# Mutating a minibinder against a DUF2891 protein

The starting design is a helical minibinder of 64 residues that lays its second helix against a DUF2891 domain-containing protein from Pseudomonadota. All structures and outcomes here are predicted rather than measured, and real binding may differ.

Target sequence: MTTHYPDDAAIERLARGLIERSLPKSVWTHAAHFGAALWLLRAHGLSETTRRMPSIIRAYNEATATPNTDDSGYHETITLASLRAADALLAARPGAPLHEILDELMATTMGRPDWLLAHWSKAVLFSVAARRGWVEPDLAPFQP

Starting binder: MKTKLEKFLELLTEEEEDMFLMFMAANGFSLNADDEEFKEAFERFKNFMGGKRDHFEKKFKKVI

Backbone model:
Amino acid sequence: MTTHYPDDAAIERLARGLIERSLPKSVWTHAAHFGAALWLLRAHGLSETTRRMPSIIRAYNEATATPNTDDSGYHETITLASLRAADALLAARPGAPLHEILDELMATTMGRPDWLLAHWSKAVLFSVAARRGWVEPDLAPFQP
Amino acid sequence: MKTKLEKFLELLTEEEEDMFLMFMAANGFSLNADDEEFKEAFERFKNFMGGKRDHFEKKFKKVI
């Protein structure tokens, strides 16, 4: 199993770097996305994290030359699906270190960049509607 | 005239296209990226793919 972060302090620094817009874009990786999500979910719960994450990601994109448009930047359906899936894994591992949960997550199909395409077609997921808001999956139910 | 992104996608299998386009979407890159944005996206994708990057790089070189 690949080790992505050495401890939970590293995951906290990652999440704070995102929020403060100081995290370098080069280290804002797929694993980093889930790491920050796990930290926020444990700290604030799913409801508050879901409410805060859109503005956090939009602000980070603006600070890192990543425009938020109908075809770039923040993507709500991807973001909300990712939060719900990370929360389900977090809930299944109460008290476990976040860095260990992340390594487990990355070893599953969620570690693949295309993991959501098992549930949404590209036509639906890449639509303007799916970027602007939650759109239900068209291929298979998304349980988390 | 097709962009380099469009030419690159034509060389990919469906699975490879899914991986690359999802990478772009999740990382904020435009799905209508111009040639310069495409090259930046590919450099980050290459680092993300690690040991699997060689076959993507071969296809990338055909279009740049």

On binder helix 2, Glu15 forms a salt bridge with target Arg112, while Glu17 and Asp18 pair with target Lys122. Binder Met19, Leu21, Met22 and Ala25 cover a largely nonpolar target surface that includes Pro113, Leu117 and Phe126. The following loop hydrogen-bonds to target Asp71 and Gly73. From binder helix 3, Glu40 and Arg44 approach target Lys25, and Phe48 rests against target His30 and Pro113.

## Design 1: Gly28His and Arg44Glu

After Gly28His and Arg44Glu, the binder is predicted to hold the target far more loosely than the starting design, which remains the running best. Binder Gly28 originally hydrogen-bonds to the backbone of target Gly73, and Arg44 to that of target Trp28. The mutant cannot be placed reliably, so its contacts offer no explanation.

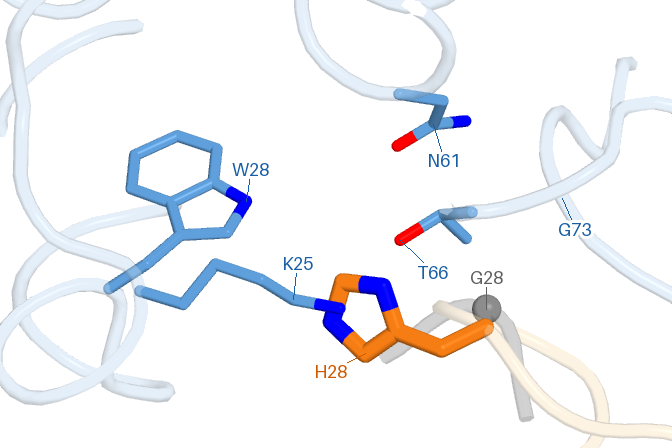
Gly28His near target Lys25, Trp28 and Gly73, with the old residue in gray, the new in orange and the target's residues in blue. Dashes in these pictures mark polar contacts in a single prediction; the text follows the consensus of the predictions, so the two can differ.

## Design 2: Ala25Val and Asn32Lys

For the Ala25Val and Asn32Lys variant, we expect stronger binding, and it becomes the running best. Valine keeps alanine's contact with target Phe126 and also reaches target His75. Lysine gives up asparagine's hydrogen bond to target Asp71, and binder Ser30 and Leu31 lose theirs too. Fuller nonpolar packing may outweigh these losses, although neither mutation is tested alone.

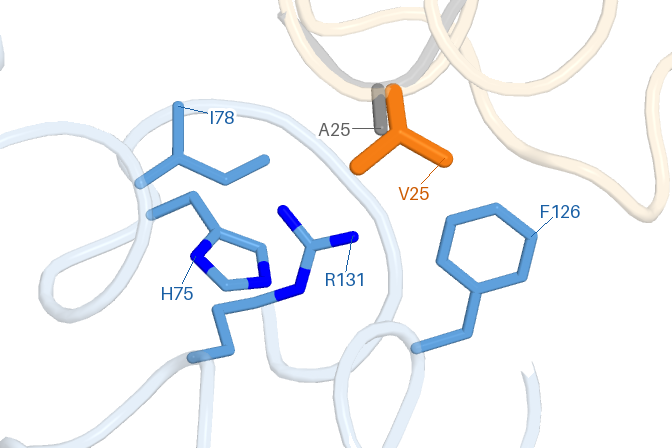
Ala25Val with target His75, Ile78, Phe126 and Arg131.

## Design 3: Leu21Glu and Ala26Ser

Relative to the running best, Leu21Glu and Ala26Ser strengthen the predicted association, and both are carried forward. Glutamate lies against target Phe126 as leucine does, but adds a salt bridge to target Lys122. Its short carbon chain and charged tip plausibly suit this border between nonpolar and basic surface. Serine, like alanine, only grazes target His33 and Ile78, while binder Ser30 gains a hydrogen bond to the backbone of target Asp71.

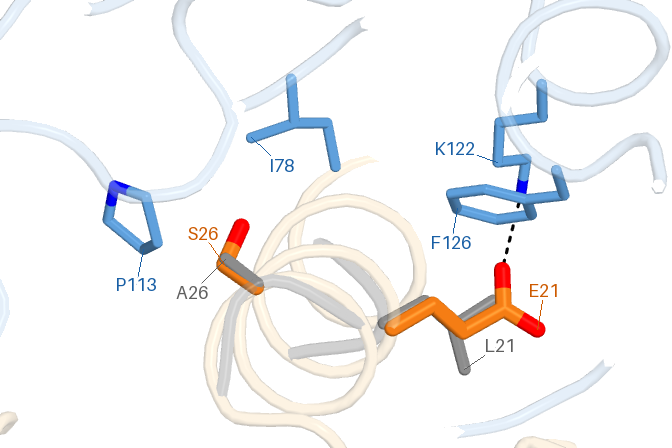
Leu21Glu and Ala26Ser with target Ile78, Pro113, Lys122 and Phe126.

## Design 4: Glu15Ala and Ser30Asp

With Glu15Ala and Ser30Asp introduced, predicted affinity falls sharply, and neither is kept. Alanine removes the salt bridge to target Arg112. Aspartate hydrogen-bonds to target Ser72 in place of Asp71, and binder Gly28 loses its backbone bond. An acid so near target Asp71 may displace the loop.

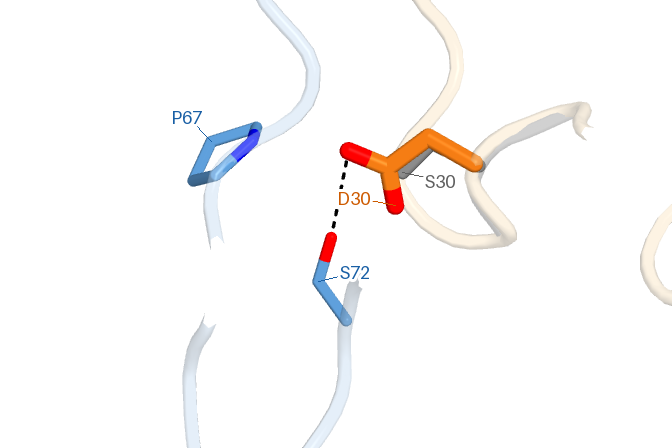
Ser30Asp with target Pro67 and Ser72, the old binder superimposed on the new pose.

## Design 5: Glu15Arg, Glu17Leu and Arg44His

When Glu15Arg, Glu17Leu and Arg44His enter the running best, modelled binding declines, so they are dropped. Binder position 15 now presents a positive charge to target Arg112, leucine cannot pair with target Lys122, and histidine loses the hydrogen bond to target Trp28. Poorer charge matching is a likely contributor.

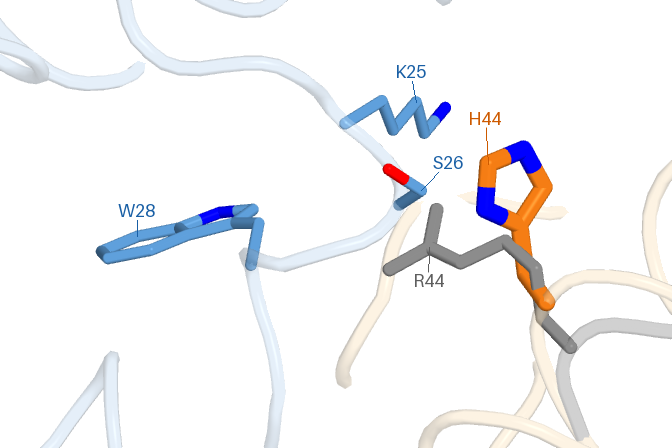
Arg44His with target Lys25, Ser26 and Trp28.

## Design 6: Asn27Tyr and Phe48Met

After Asn27Tyr and Phe48Met, the binder is expected to hold on more loosely, and the running best stands. Tyrosine goes beyond asparagine's marginal contacts, lying against target Thr29 and His30 and bonding to the latter's backbone. Methionine, however, largely abandons phenylalanine's contact with target His30 and Pro113. The two effects cannot be separated.

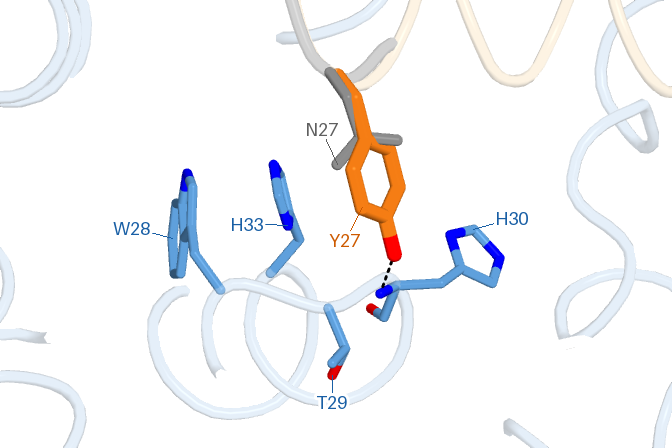
Asn27Tyr with target Trp28, Thr29, His30 and His33.

## Design 7: Glu40Pro, Arg44Asp and Phe48Trp

For the Glu40Pro, Arg44Asp and Phe48Trp variant, we expect much weaker binding, and it is set aside. Tryptophan extends the packing to target Thr29, but the salt bridge to target Lys25 and the hydrogen bond to target Trp28 disappear. Proline, which lacks a backbone amide hydrogen, may also disturb binder helix 3.

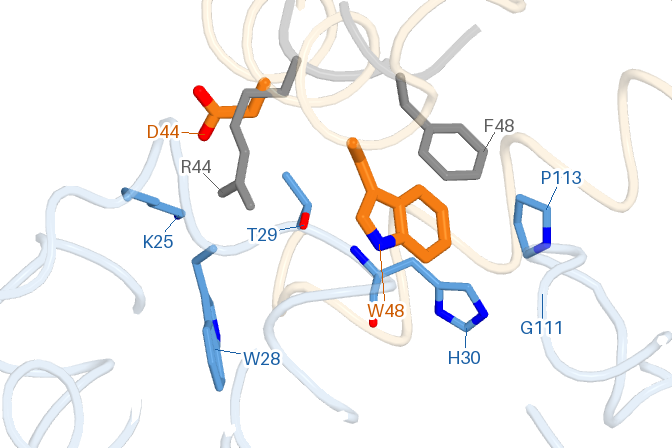
Phe48Trp and Arg44Asp with target Lys25, Trp28, Thr29, His30 and Pro113.

## Design 8: Phe29Ala, Leu31Ser and Arg44Asn

Relative to the running best, Phe29Ala, Leu31Ser and Arg44Asn greatly weaken the computed association and are discarded. Serine loses leucine's contact with target Phe126, asparagine only brushes target Lys25, and the loop's hydrogen bonds to target Asp71 and Gly73 vanish. Binder Phe29 has little target contact to lose, but it may help shape the loop.

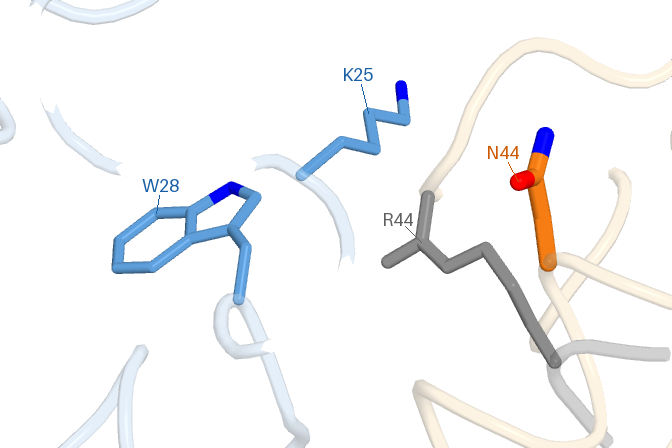
Arg44Asn with target Lys25 and Trp28.

## Design 9: Asp18Glu and Arg44Tyr

With Asp18Glu and Arg44Tyr introduced, predicted affinity falls, and the running best is unchanged. The longer acid still touches target Leu117 and Lys122, but loses its salt bridge and approaches the negative charge of target Asp114. Tyrosine rests on target Lys25 and Ser26 without replacing arginine's hydrogen bond.

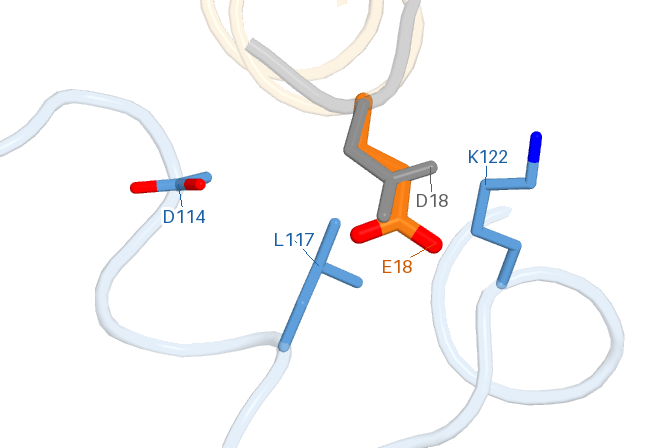
Asp18Glu with target Asp114, Leu117 and Lys122.

## Design 10: Glu15Gln and Gly28Tyr

When Glu15Gln and Gly28Tyr are introduced, modelled binding declines, and neither is retained. Tyrosine preserves the backbone bond to target Gly73, hydrogen-bonds to target His33 and reaches target Ile57, Asn61 and Tyr74. Neutral glutamine forfeits the salt bridge to target Arg112. That loss, or strain from replacing a loop glycine, may outweigh the added contact.

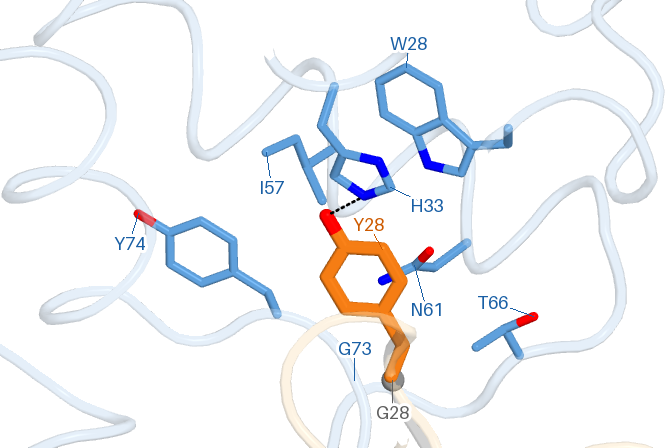
Gly28Tyr with target His33, Ile57, Asn61, Gly73 and Tyr74.

## Design 11: Glu21Asp and Phe29Gln

After Glu21Asp and Phe29Gln, the predicted hold on the target is far looser, and both are dropped. Aspartate retains the contacts with target Lys122 and Phe126, and glutamine is as peripheral as phenylalanine, so local contacts explain little. Elsewhere, binder Ser30 releases target Asp71 and binder Glu40 releases target Lys25, suggesting a wider shift.

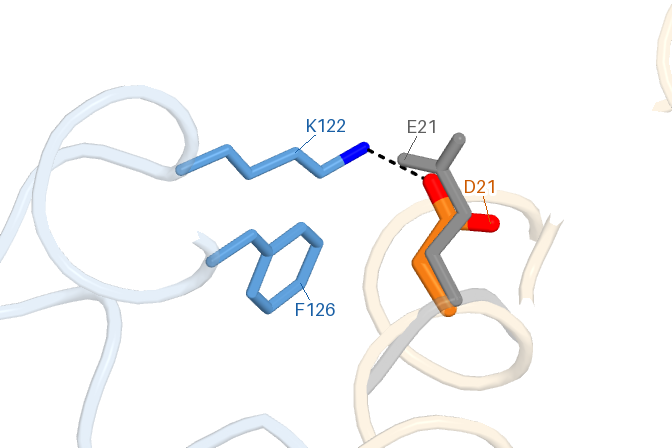
Glu21Asp with target Lys122 and Phe126.

## Design 12: Glu15Asp and Ser30Tyr

For the Glu15Asp and Ser30Tyr variant, we expect much weaker binding than for the running best, which stays in place. Aspartate keeps the charge but appears too short to bridge to target Arg112. Tyrosine touches target Asp71 without serine's hydrogen bond to its backbone, and binder Glu40 loses its salt bridge.

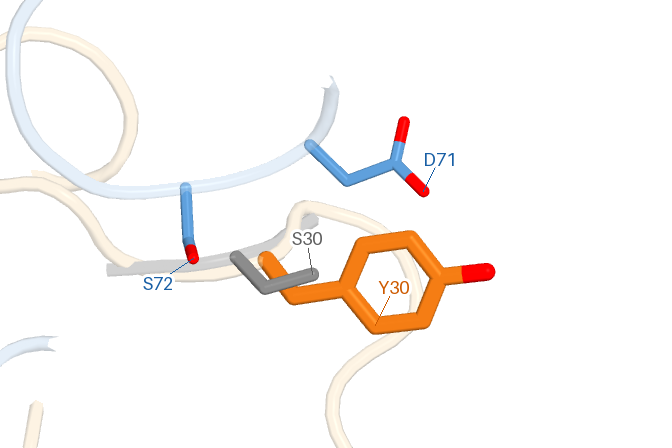
Ser30Tyr with target Asp71 and Ser72.

## Design 13: Asn27His, Phe48Glu and Glu57Asp

Together, Asn27His, Phe48Glu and Glu57Asp strengthen the predicted association, giving a new running best. Histidine settles against target His30 and His33, where asparagine makes little contact. Glutamate trades phenylalanine's packing for contact with target Thr29, and both new residues hydrogen-bond to the backbone of target His30. Binder Ser26 also gains a backbone hydrogen bond to target His33 and packing against target Ile78. This polar network is the likely benefit, since binder position 57 has no lasting target contact before or after, but no mutation is isolated.

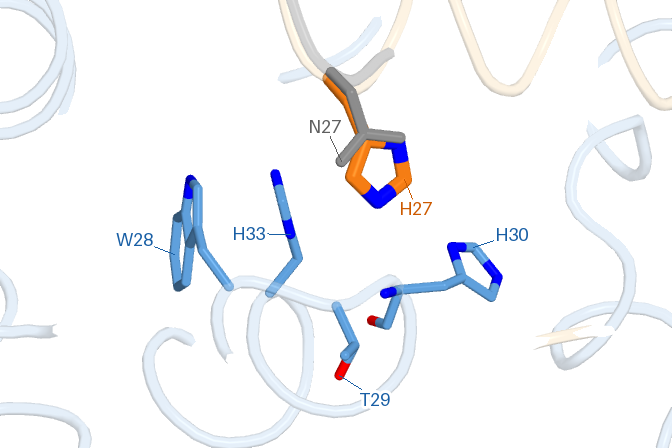
Asn27His with target Trp28, Thr29, His30 and His33.

## Design 14: Ser26Phe and Arg44Phe

With Ser26Phe and Arg44Phe in the binder, computed affinity falls, and neither is kept. The first ring contacts target His30, His33 and Ile78, but the hydrogen bond to His33 is gone. The second meets target Ser26 and Thr29, losing arginine's bonds to the backbone of target Lys25 and Trp28. Aromatic packing seems a poor substitute for these hydrogen bonds.

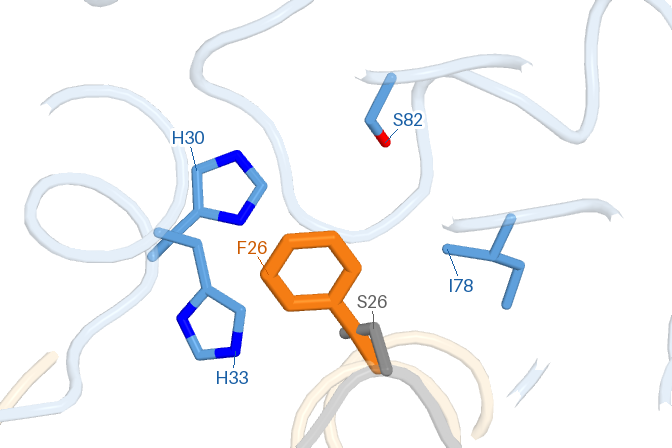
Ser26Phe with target His30, His33, Ile78 and Ser82.

## Design 15: His27Tyr and Phe29Asp

When His27Tyr and Phe29Asp enter the running best, predicted binding declines, so both are set aside. Tyrosine keeps the bond to the backbone of target His30 and adds one to target Trp28, yet binder Ser26 loses its hold on target His33 and Ile78. Aspartate, like phenylalanine, only skims the target. The larger ring may unseat its neighbor, or the loop may need its phenylalanine.

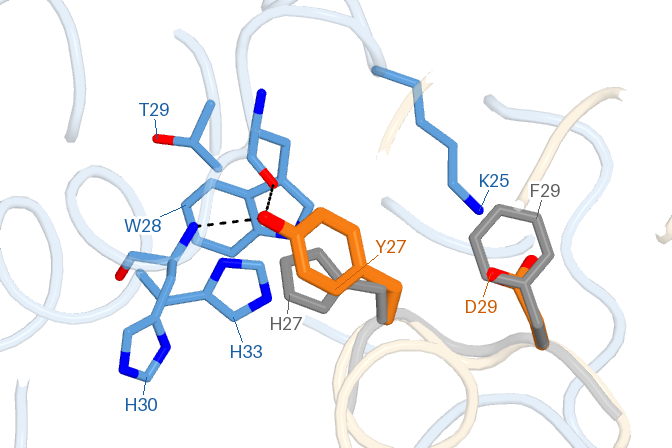
His27Tyr and Phe29Asp with target Lys25, Trp28, Thr29, His30 and His33.

## Design 16: Phe23Ile and His27Ser

After Phe23Ile and His27Ser, the binder is expected to hold on more loosely, and the running best stands. Isoleucine meets target Pro113 more closely than phenylalanine does. Serine, probably too small for this site, loses histidine's contacts with target His30 and His33, and binder Ser26 slips off target Ile78.

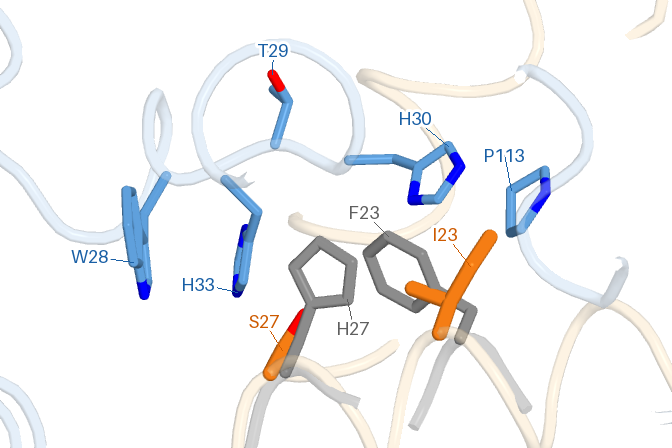
His27Ser and Phe23Ile with target Trp28, Thr29, His30, His33 and Pro113.

## Design 17: Glu21Leu and Glu40Val

For the Glu21Leu and Glu40Val variant, we expect binding on par with that of the running best, which is retained. Leucine still covers target Phe126, while the salt bridges from these positions to target Lys122 and Lys25 disappear. Neither bridge appears essential, which cautions against crediting Leu21Glu alone for the gain in design 3.

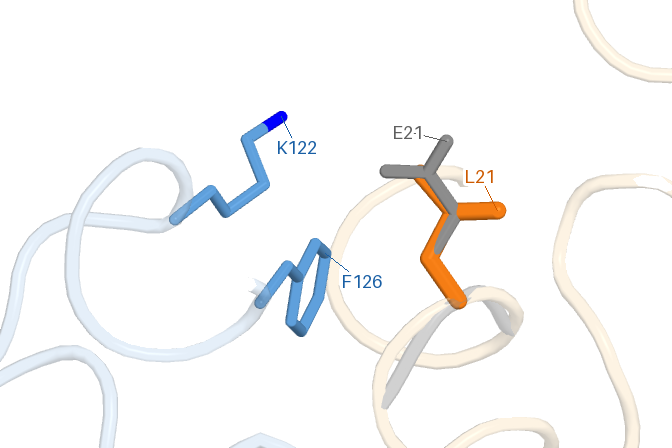
Glu21Leu with target Lys122 and Phe126.

## What this target wants from a binder

The overall best is design 13, which carries Leu21Glu, Ala25Val, Ala26Ser, Asn27His, Asn32Lys, Phe48Glu and Glu57Asp. It is predicted to bind far better than the starting design, with a confidently modelled interface.

Final binder: MKTKLEKFLELLTEEEEDMFEMFMVSHGFSLKADDEEFKEAFERFKNEMGGKRDHFDKKFKKVI

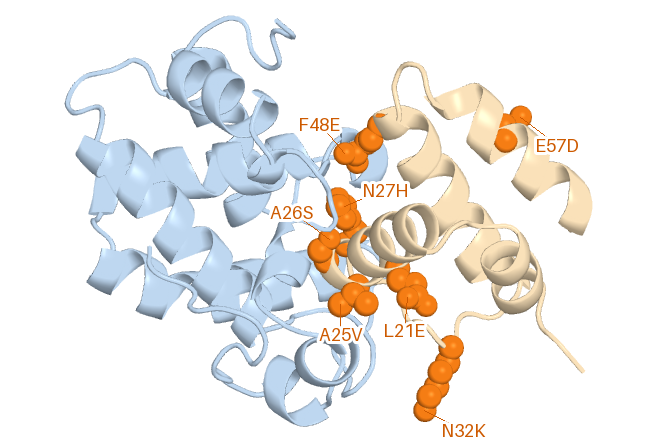
The final complex, with the target in pale blue, the binder in pale orange and side chains that differ from the start as orange spheres.

The predictions favor a helix with nonpolar side chains, here Met19, Met22 and Val25, over target Pro113, Leu117, Leu125 and Phe126, supported by binder Leu31. Beside this patch they favor acids of suitable length: binder Glu15 for target Arg112, and binder Glu17 and Asp18 for target Lys122. The acids at binder positions 21 and 40 appear more dispensable.

Along the target's stretch from Lys25 to His33, the predictions favor hydrogen-bonding residues, namely the binder's small Ser26 together with His27, Arg44 and Glu48. Every design that replaces Arg44 fares worse, despite its proximity to the positive charge of target Lys25. In the binder loop, they favor retaining Gly28, Phe29 and Ser30.

The predictions argue against shortening, neutralizing or reversing the acid at binder position 15, against bulky rings at 26, 28 or 30, against tyrosine or serine at 27, and against proline at 40. Because every design changes several residues, each preference remains an inference from mutations made together.